Substitutions in a nanobody directed at YdbP

The target is the thioredoxin-like protein YdbP from Bacillus subtilis.

Target sequence: MKKITTNEQFNELIQSDKEIIVKFYADWCPDCTRMNMFIGDILEEYNQNDWYELNKDELPDLAEKYQVMGIPSLLIFKNGEKTAHLHSANAKTPEEVTEFLSEHIS

Starting nanobody, numbered sequentially along the chain: QVQLQESGGGLVQAGGSLRLSCAASGYTVSNNIMAWYRQAPGKEREFVAAIFSDGDIIYADSVKGRFTISRDNAKNTVYLQMNSLKPEDTAVYYCAAGIREGRKYTPYWGQGTQVTVSS

Predicted complex (target, then binder):
């Protein structure tokens, strides 16, 4: 995943006319560590999509704007708009993440 | 006031075992995430194991099958049982707890306990 480090960078990337996937994480995040352990195969399956990651502690205004309350969260953007949001409570297993992606991508 | 105190480190020969303890005060281990990290000289602190409030457990690949994390809720203590130790496991081991402060989790660390594995 490519890291987003500024608001300007984020605002440019979400204008994509193809779905992009943004993982919100934080400095201290064992739940993020758990996701990273299973996400590799999913990244391969969805390798036609652009994947980004964003540290909510570095960019708190974006986490507030898009109502990211828990971490990790996966958000999908297209044409400047959030089209889907996987809340952290539902992002614990490869099956939950894959189901979310299959429902909201394509 | 969250306080974490590690113990149980020491010098051990390769293939040996140690059990680390992390006693917590001001923080309830059963309701929260507890984790072990380690730091070898000249390296960044790396993840070892975590136990989640729902009892789910994760391990770093390098320790899976050799290390076991557990907790004793009555003693408010988390353990790391380390078996089949290798020289590569030599590090200072830290217990960690995540404290939610507003919209951010702040990690609280113990002082660390040294584990030295000789060949």
């Amino acid at each position: 995943m490519k890291k987003i480090t500024t608001n300007e960078q984020f605002n440019e990337l979400i204008q994509s006319d193809k779905e992009i996937i943004v993982k919100f994480y934080a400095d201290w995040c064992p739940d993020c560590t758990r996701m990273n352990m299973f996400i590799g195969d999913i990244l391969e399956e969805y390798n036609q999509n652009d994947w980004y990651e964003l540290n909510k502690d570095e960019l708190p205004d974006l986490a507030e704007k898009y109502q990211v309350m828990g971490i990790p969260s996966l958000l999908i953007f297209k044409n400047g708009e959030k089209t889907a949001h996987l809340h952290s409570a539902n992002a614990k297993t490869p099956e939950e993440v894959t189901e979310f992606l299959s429902e909201h991508i394509s | 006031q969250v306080q974490l105190q590690e113990s149980g480190g020491g010098l051990v020969q390769a293939g040996g075992s140690l059990r680390l303890s992390c006693a917590a005060s001001g923080y309830t281990v059963s309701n929260n995430i507890m984790a072990w990290y380690r730091q070898a000289p000249g390296k960044e602190r790396e993840f070892v194991a975590a136990i989640f409030s729902d009892g789910d457990i994760i391990y770093a690949d390098s320790v899976k099958g050799r290390f076991t994390i557990s907790r004793d809720n009555a003693k408010n203590t988390v353990y790391l049982q380390m078996n089949s130790l290798k020289p590569e496991d030599t590090a200072v081991y830290y217990c960690a707890a995540g404290i939610r402060e507003g919209r951010k989790y702040t990690p609280y660390w113990g002082q660390g306990t040294q584990v030295t594995v000789s060949s």

All structures and binding outcomes here are computational predictions, and none has been measured.

The first trial, F52Q in the nanobody's CDR2, ranks far lower than the starting design. The phenylalanine lies against target P30, D31 and R34, a helical patch where a ring can cover both the proline and the aliphatic part of the arginine. The glutamine variant cannot be placed reliably, so the loss of this packing is only a likely explanation.

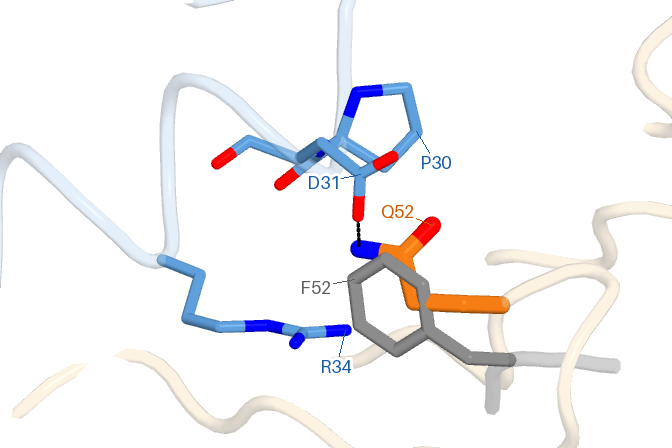
F52Q beside target P30, D31 and R34, with the old side chain in gray, the new one in orange and target residues in blue. Only one of the repeated predictions is pictured each time, with dashes for its possible hydrogen bonds; only those that persist from model to model count as bonds in the text.

F52D, at the same position, also ranks far worse. Aspartate might seem a partner for target R34, but it gives up the ring and could bring a negative charge close to target D31. Again there is no dependable model of the complex against which to check that reasoning.

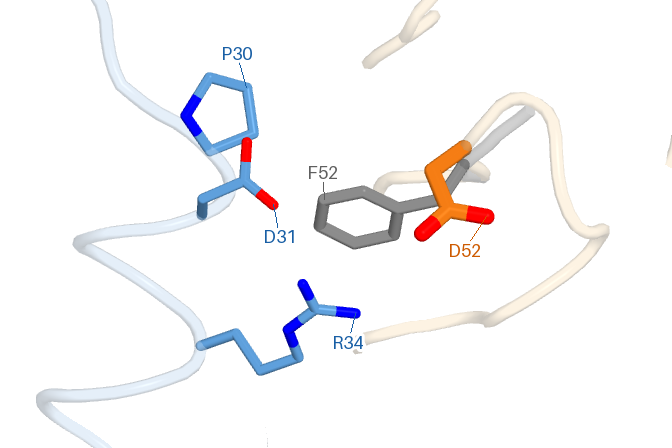
F52D, with the variant laid onto the earlier design's pose, near target P30, D31 and R34.

Further along CDR2, I58L is predicted to impair binding. The isoleucine rests on target T33, R34 and M37, along one face of a helix. Leucine is just as large and similarly hydrophobic but branches one carbon further out, which suggests that shape matters here, although the variant's position on the target is uncertain.

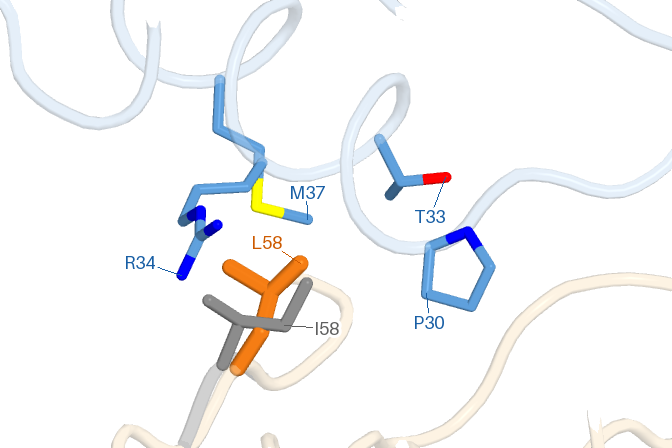
I58L with target P30, T33, R34 and M37.

R103Y, in CDR3, leaves the ranking about where it was. The arginine packs against target E64 and forms a salt bridge with it, while its backbone hydrogen-bonds to target K56. Tyrosine lies on target M69 instead, apparently an even exchange of polar contacts for nonpolar ones. The starting design remains the parent sequence.

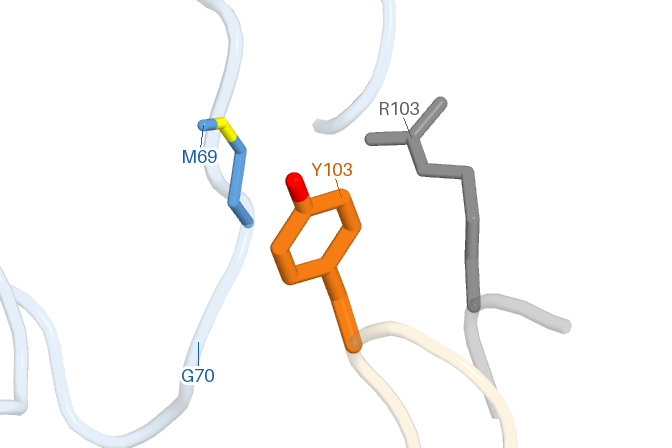
R103Y near target M69 and G70, with the old binder laid onto the new pose.

I33T, in CDR1, ranks far higher and becomes the parent sequence. Both side chains touch target P30, so threonine keeps that contact with a smaller, more polar group. Elsewhere, binder P107 gains a contact with target D27, while framework residues Y37 and W109 leave target W28. Less bulk against the proline may let the nanobody seat more comfortably, but the contacts alone do not explain so large a gain.

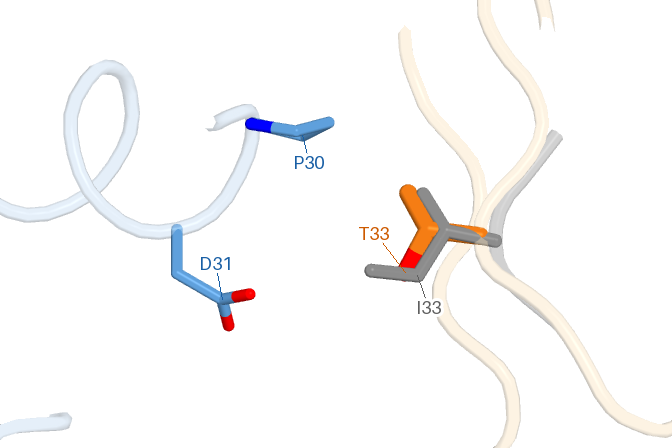
I33T beside target P30 and D31.

On this new parent sequence, the CDR3 substitution K104R makes no appreciable difference to the ranking. Arginine lies against target D57 as lysine did and keeps the positive charge. The hydrogen bond from the binder's R103 backbone to target K56 disappears at little apparent cost. The substitution is not carried forward.

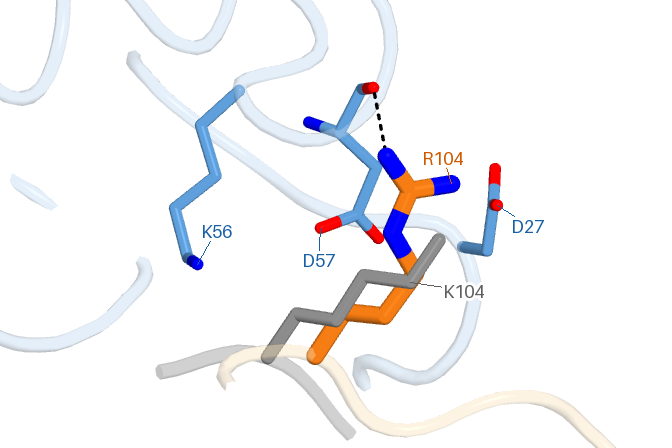
K104R with target D27, K56 and D57.

G98L, also in CDR3, is predicted to impair binding severely. The glycine only grazes target W28, whereas leucine reaches target P30. Binder Y37 and W109 return to target W28, and binder Y105 meets target C29. In exchange, binder A96 comes off target W28, and binder R103 and K104 lose their contacts with target K56 and D57. The added side chain may make its contact by displacing the rest of the loop.

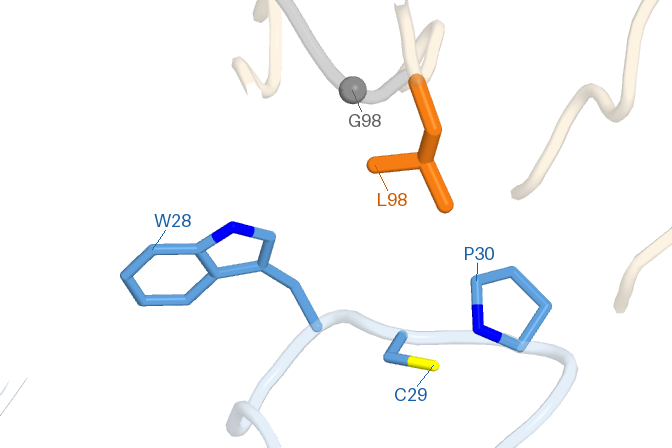
G98L alongside target W28, C29 and P30.

The next trial repeats I58L, now with I33T present, and it ranks far below the parent sequence. This time the contacts can be compared: leucine keeps target R34 and M37 but loses target T33, and the binder's R103 backbone no longer bonds to target K56. This supports the idea that isoleucine's branch near the backbone fits the helix in a way its isomer cannot.

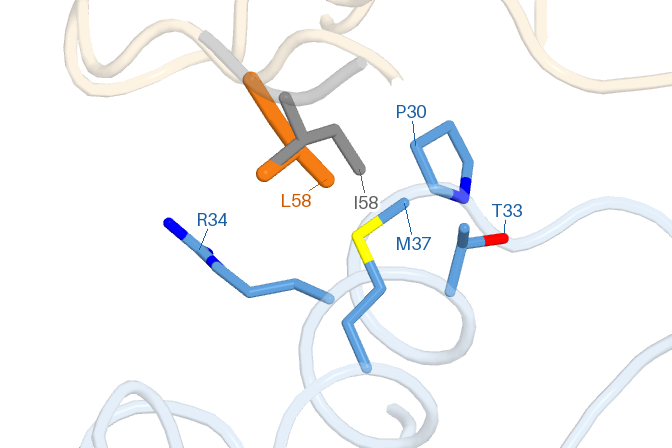
I58L in the I33T background, with target P30, T33, R34 and M37.

With P107A in CDR3, the design ranks much worse. Proline touches target D27 and W28, while alanine keeps only the tryptophan. Binder W109 regains target W28, but binder K104 parts from target D57. The proline ring probably supplies both packing surface and a restraint on the backbone, and this substitution removes them together.

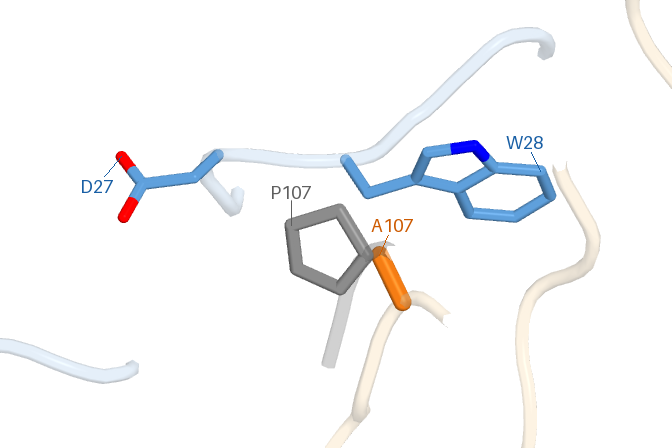
P107A next to target D27 and W28.

R100E reverses a charge in CDR3 and ranks lower. The arginine has no persistent partner on the target. In a shifted pose, glutamate forms a salt bridge with target K92, hydrogen-bonds to target S88 and the backbone of target A89, and packs against that alanine, but it also sits near the negative charge of target D31. Binder Y37, D54 and R103 find new contacts with target W28, R34 and G70 respectively, while the CDR3 contacts from A96, R103 and K104 to target W28, K56 and D57 go. Repulsion and the lost contacts may outweigh the new polar bonds.

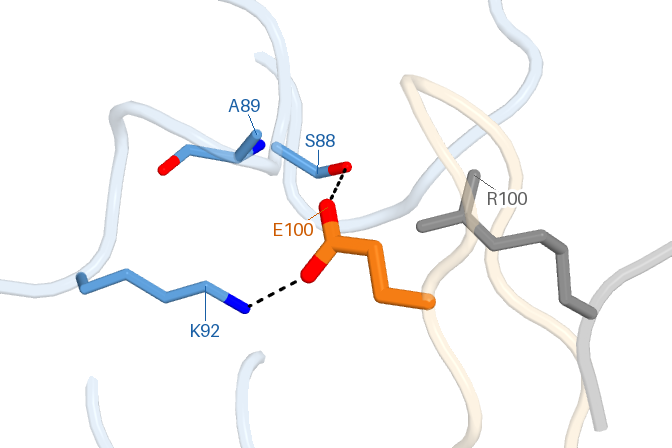
R100E with target S88, A89 and K92, the old binder being superimposed on the new pose.

A35Y, at the end of CDR1, is predicted to impair binding. Alanine scarcely reaches target W28, and tyrosine packs against both it and target T33. The neighbours rearrange: binder Y37 gains target W28, binder F52 gains target T33, and binder D54 pairs with target R34. Meanwhile binder F47, F52 and I58 lose target T33, D31 and R34 respectively. The large ring seems to disturb the existing fit along the helix.

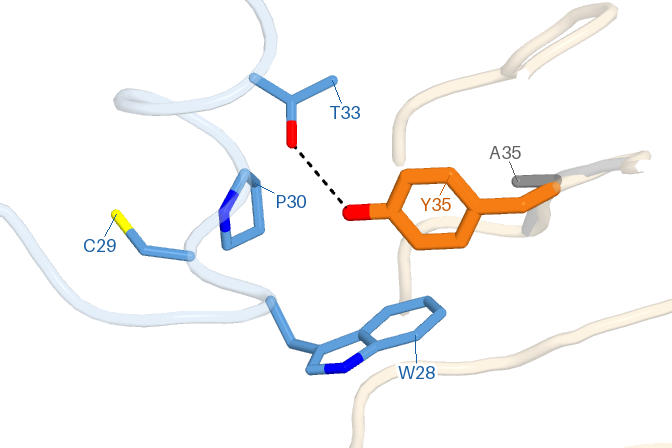
A35Y with target W28, C29, P30 and T33, with the old binder laid onto the new pose.

Back in CDR2, I58F ranks far worse. It puts a broad, rigid ring where isoleucine fits against target T33, R34 and M37, and no trustworthy pose emerges. Taken with the leucine trials, it suggests that hydrophobicity alone is not enough at this position.

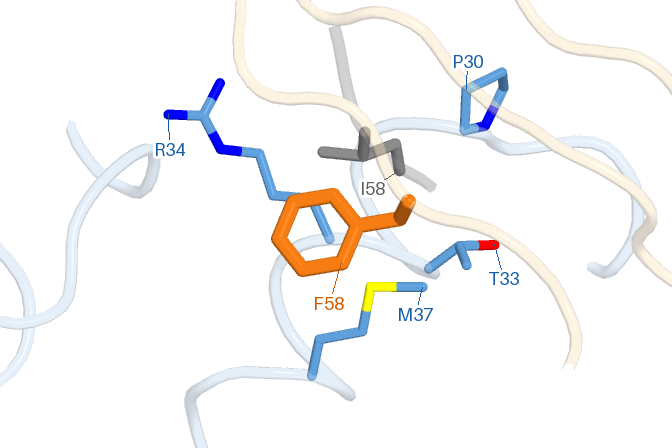
I58F beside target P30, T33, R34 and M37.

F52N ranks below the parent sequence. Asparagine makes a hydrogen bond to target D31 in place of the ring's packing on target P30, D31 and R34. Binder A50 now touches target P30, and binder D56 pairs with target K92 while also approaching the like-charged target D31. Binder F47 and I58 both leave target M37, and I58 leaves target T33 too. As with glutamine and aspartate, a polar group appears to be a poor replacement for the aromatic surface.

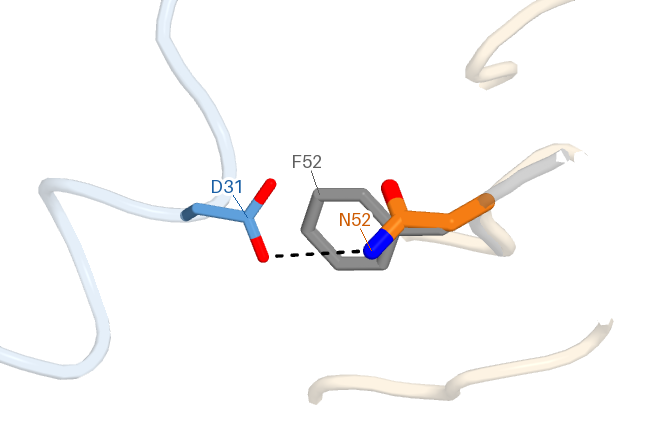
F52N and target D31, with the old binder superimposed on the new pose.

In CDR3, G98I is predicted to weaken binding. Where glycine hardly meets the target, isoleucine packs against target W28 and P30, and the nanobody moves. Binder Y37 hydrogen-bonds to the backbone of target W28 and binder A50 reaches target P30, but binder F47 loses target M37. As with leucine here, binder A96 leaves target W28 and the R103 backbone bond to target K56 breaks. The loop may need glycine's small size or its backbone freedom.

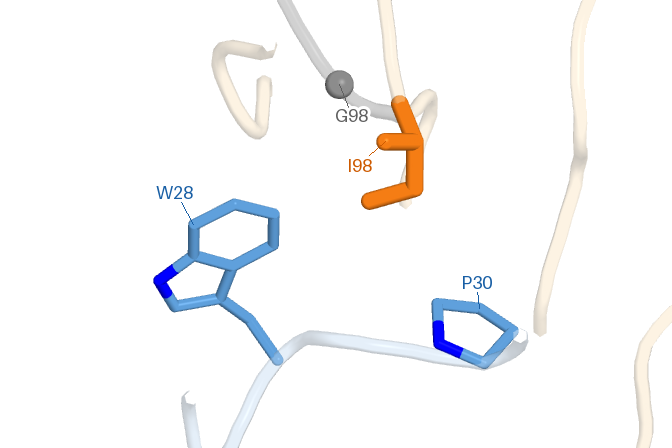
G98I near target W28 and P30, with the old binder laid onto the new pose.

One residue earlier, A97Y ranks about level with the parent sequence and is not kept. Alanine only brushes target W28, and tyrosine makes no lasting contact, so its bulk may be accommodated away from the interface. Framework Y37 and R45 take over from binder A96 and Y105 on target W28, binder A50 gains target P30, and binder P107 loses target D27. These exchanges seem roughly to cancel.

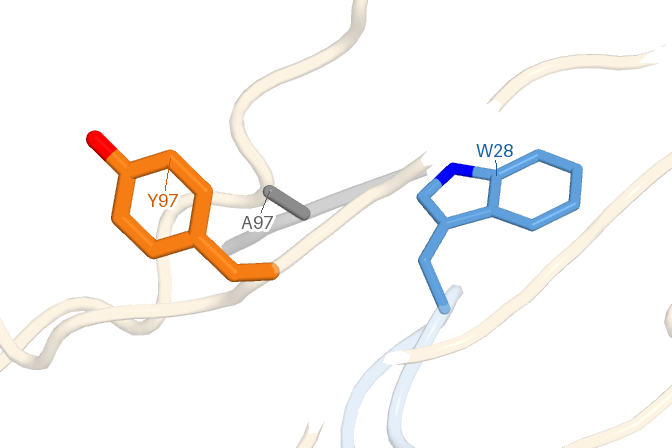
A97Y and target W28.

The CDR2 substitution D56W ranks far lower. Aspartate forms a salt bridge with target R34, whereas tryptophan only packs against it. The pose changes, with binder D54 taking up a salt bridge to that arginine and binder Y105 and W109 meeting target I71 and W28. Binder K104 and P107 lose target D57 and D27. A small acidic residue seems to suit position 56, though the lost charge cannot be separated from the added bulk.

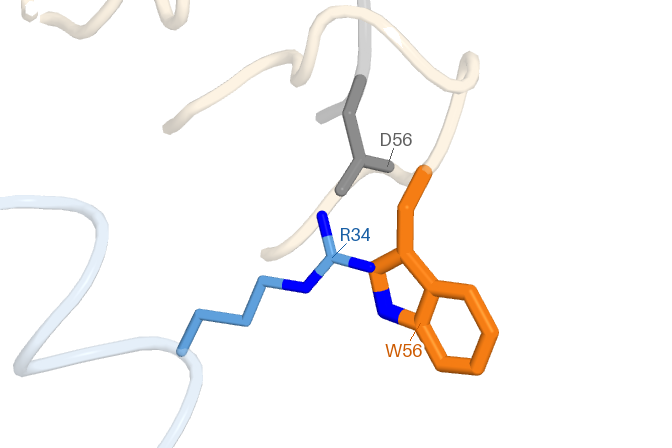
D56W beside target R34.

Y105P, in CDR3, is predicted to improve binding and is carried forward. The tyrosine lies against target W28, while proline has no consistent contact of its own. The nanobody settles differently: its Y37 meets target W28, its A50 meets target P30, and its G102 backbone hydrogen-bonds to target K56. Binder A96 and P107 give up target W28 and D27 respectively. The benefit is presumably indirect, with proline restricting the loop to a shape that lets other residues fit better.

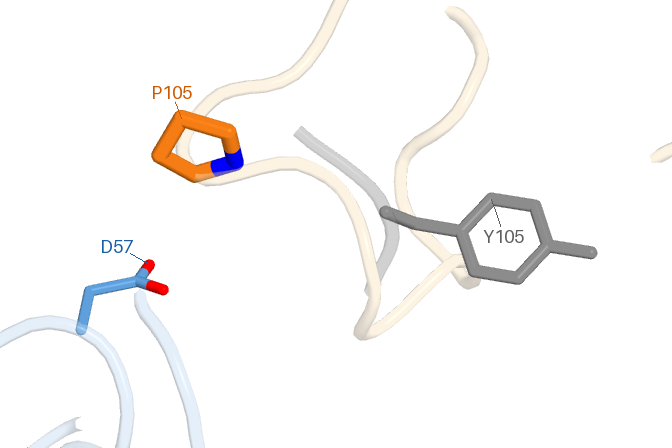
Y105P near target D57, with the old binder superimposed on the new pose.

The best design overall carries I33T and Y105P. It ranks far higher than the start, and its interface is predicted with moderate confidence.

Final sequence: QVQLQESGGGLVQAGGSLRLSCAASGYTVSNNTMAWYRQAPGKEREFVAAIFSDGDIIYADSVKGRFTISRDNAKNTVYLQMNSLKPEDTAVYYCAAGIREGRKPTPYWGQGTQVTVSS

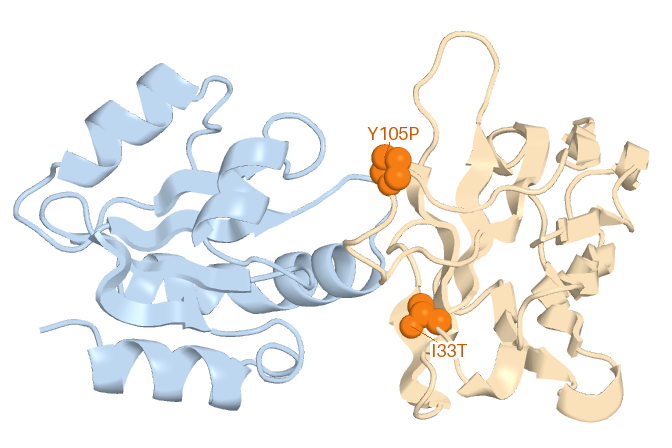
The whole final complex, with the target in pale blue, the binder in pale orange, and the side chains introduced by I33T and Y105P as orange spheres.

The predictions favor a binder that fits closely over target W28 and the adjoining helical surface of P30, D31, T33, R34 and M37. On the helix, they favor an aromatic ring at binder position 52, the particular shape of isoleucine at 58, and an aspartate at 56 to pair with target R34. Framework F47 adds packing on target T33. Against target P30, threonine is much preferred to isoleucine at binder position 33, with binder A50 and I99 also touching the proline.

Target W28 is covered by binder P107 and framework Y37, R45 and W109. Of these, only the proline is tested by substitution, and it is strongly preferred to alanine. The rest of CDR3 seems to matter largely through its shape, with glycine favored at 98, proline at 105, and the G102 backbone reaching target K56. Positions 97, 103 and 104 tolerate the substitutions tried without benefiting from them.

The predictions argue against polar replacements for binder F52, leucine or phenylalanine at 58, bulky side chains at 35, 56 or 98, and glutamate at 100. Several of these make plausible new contacts and still rank lower, so a substitution is best judged by what happens across the whole interface.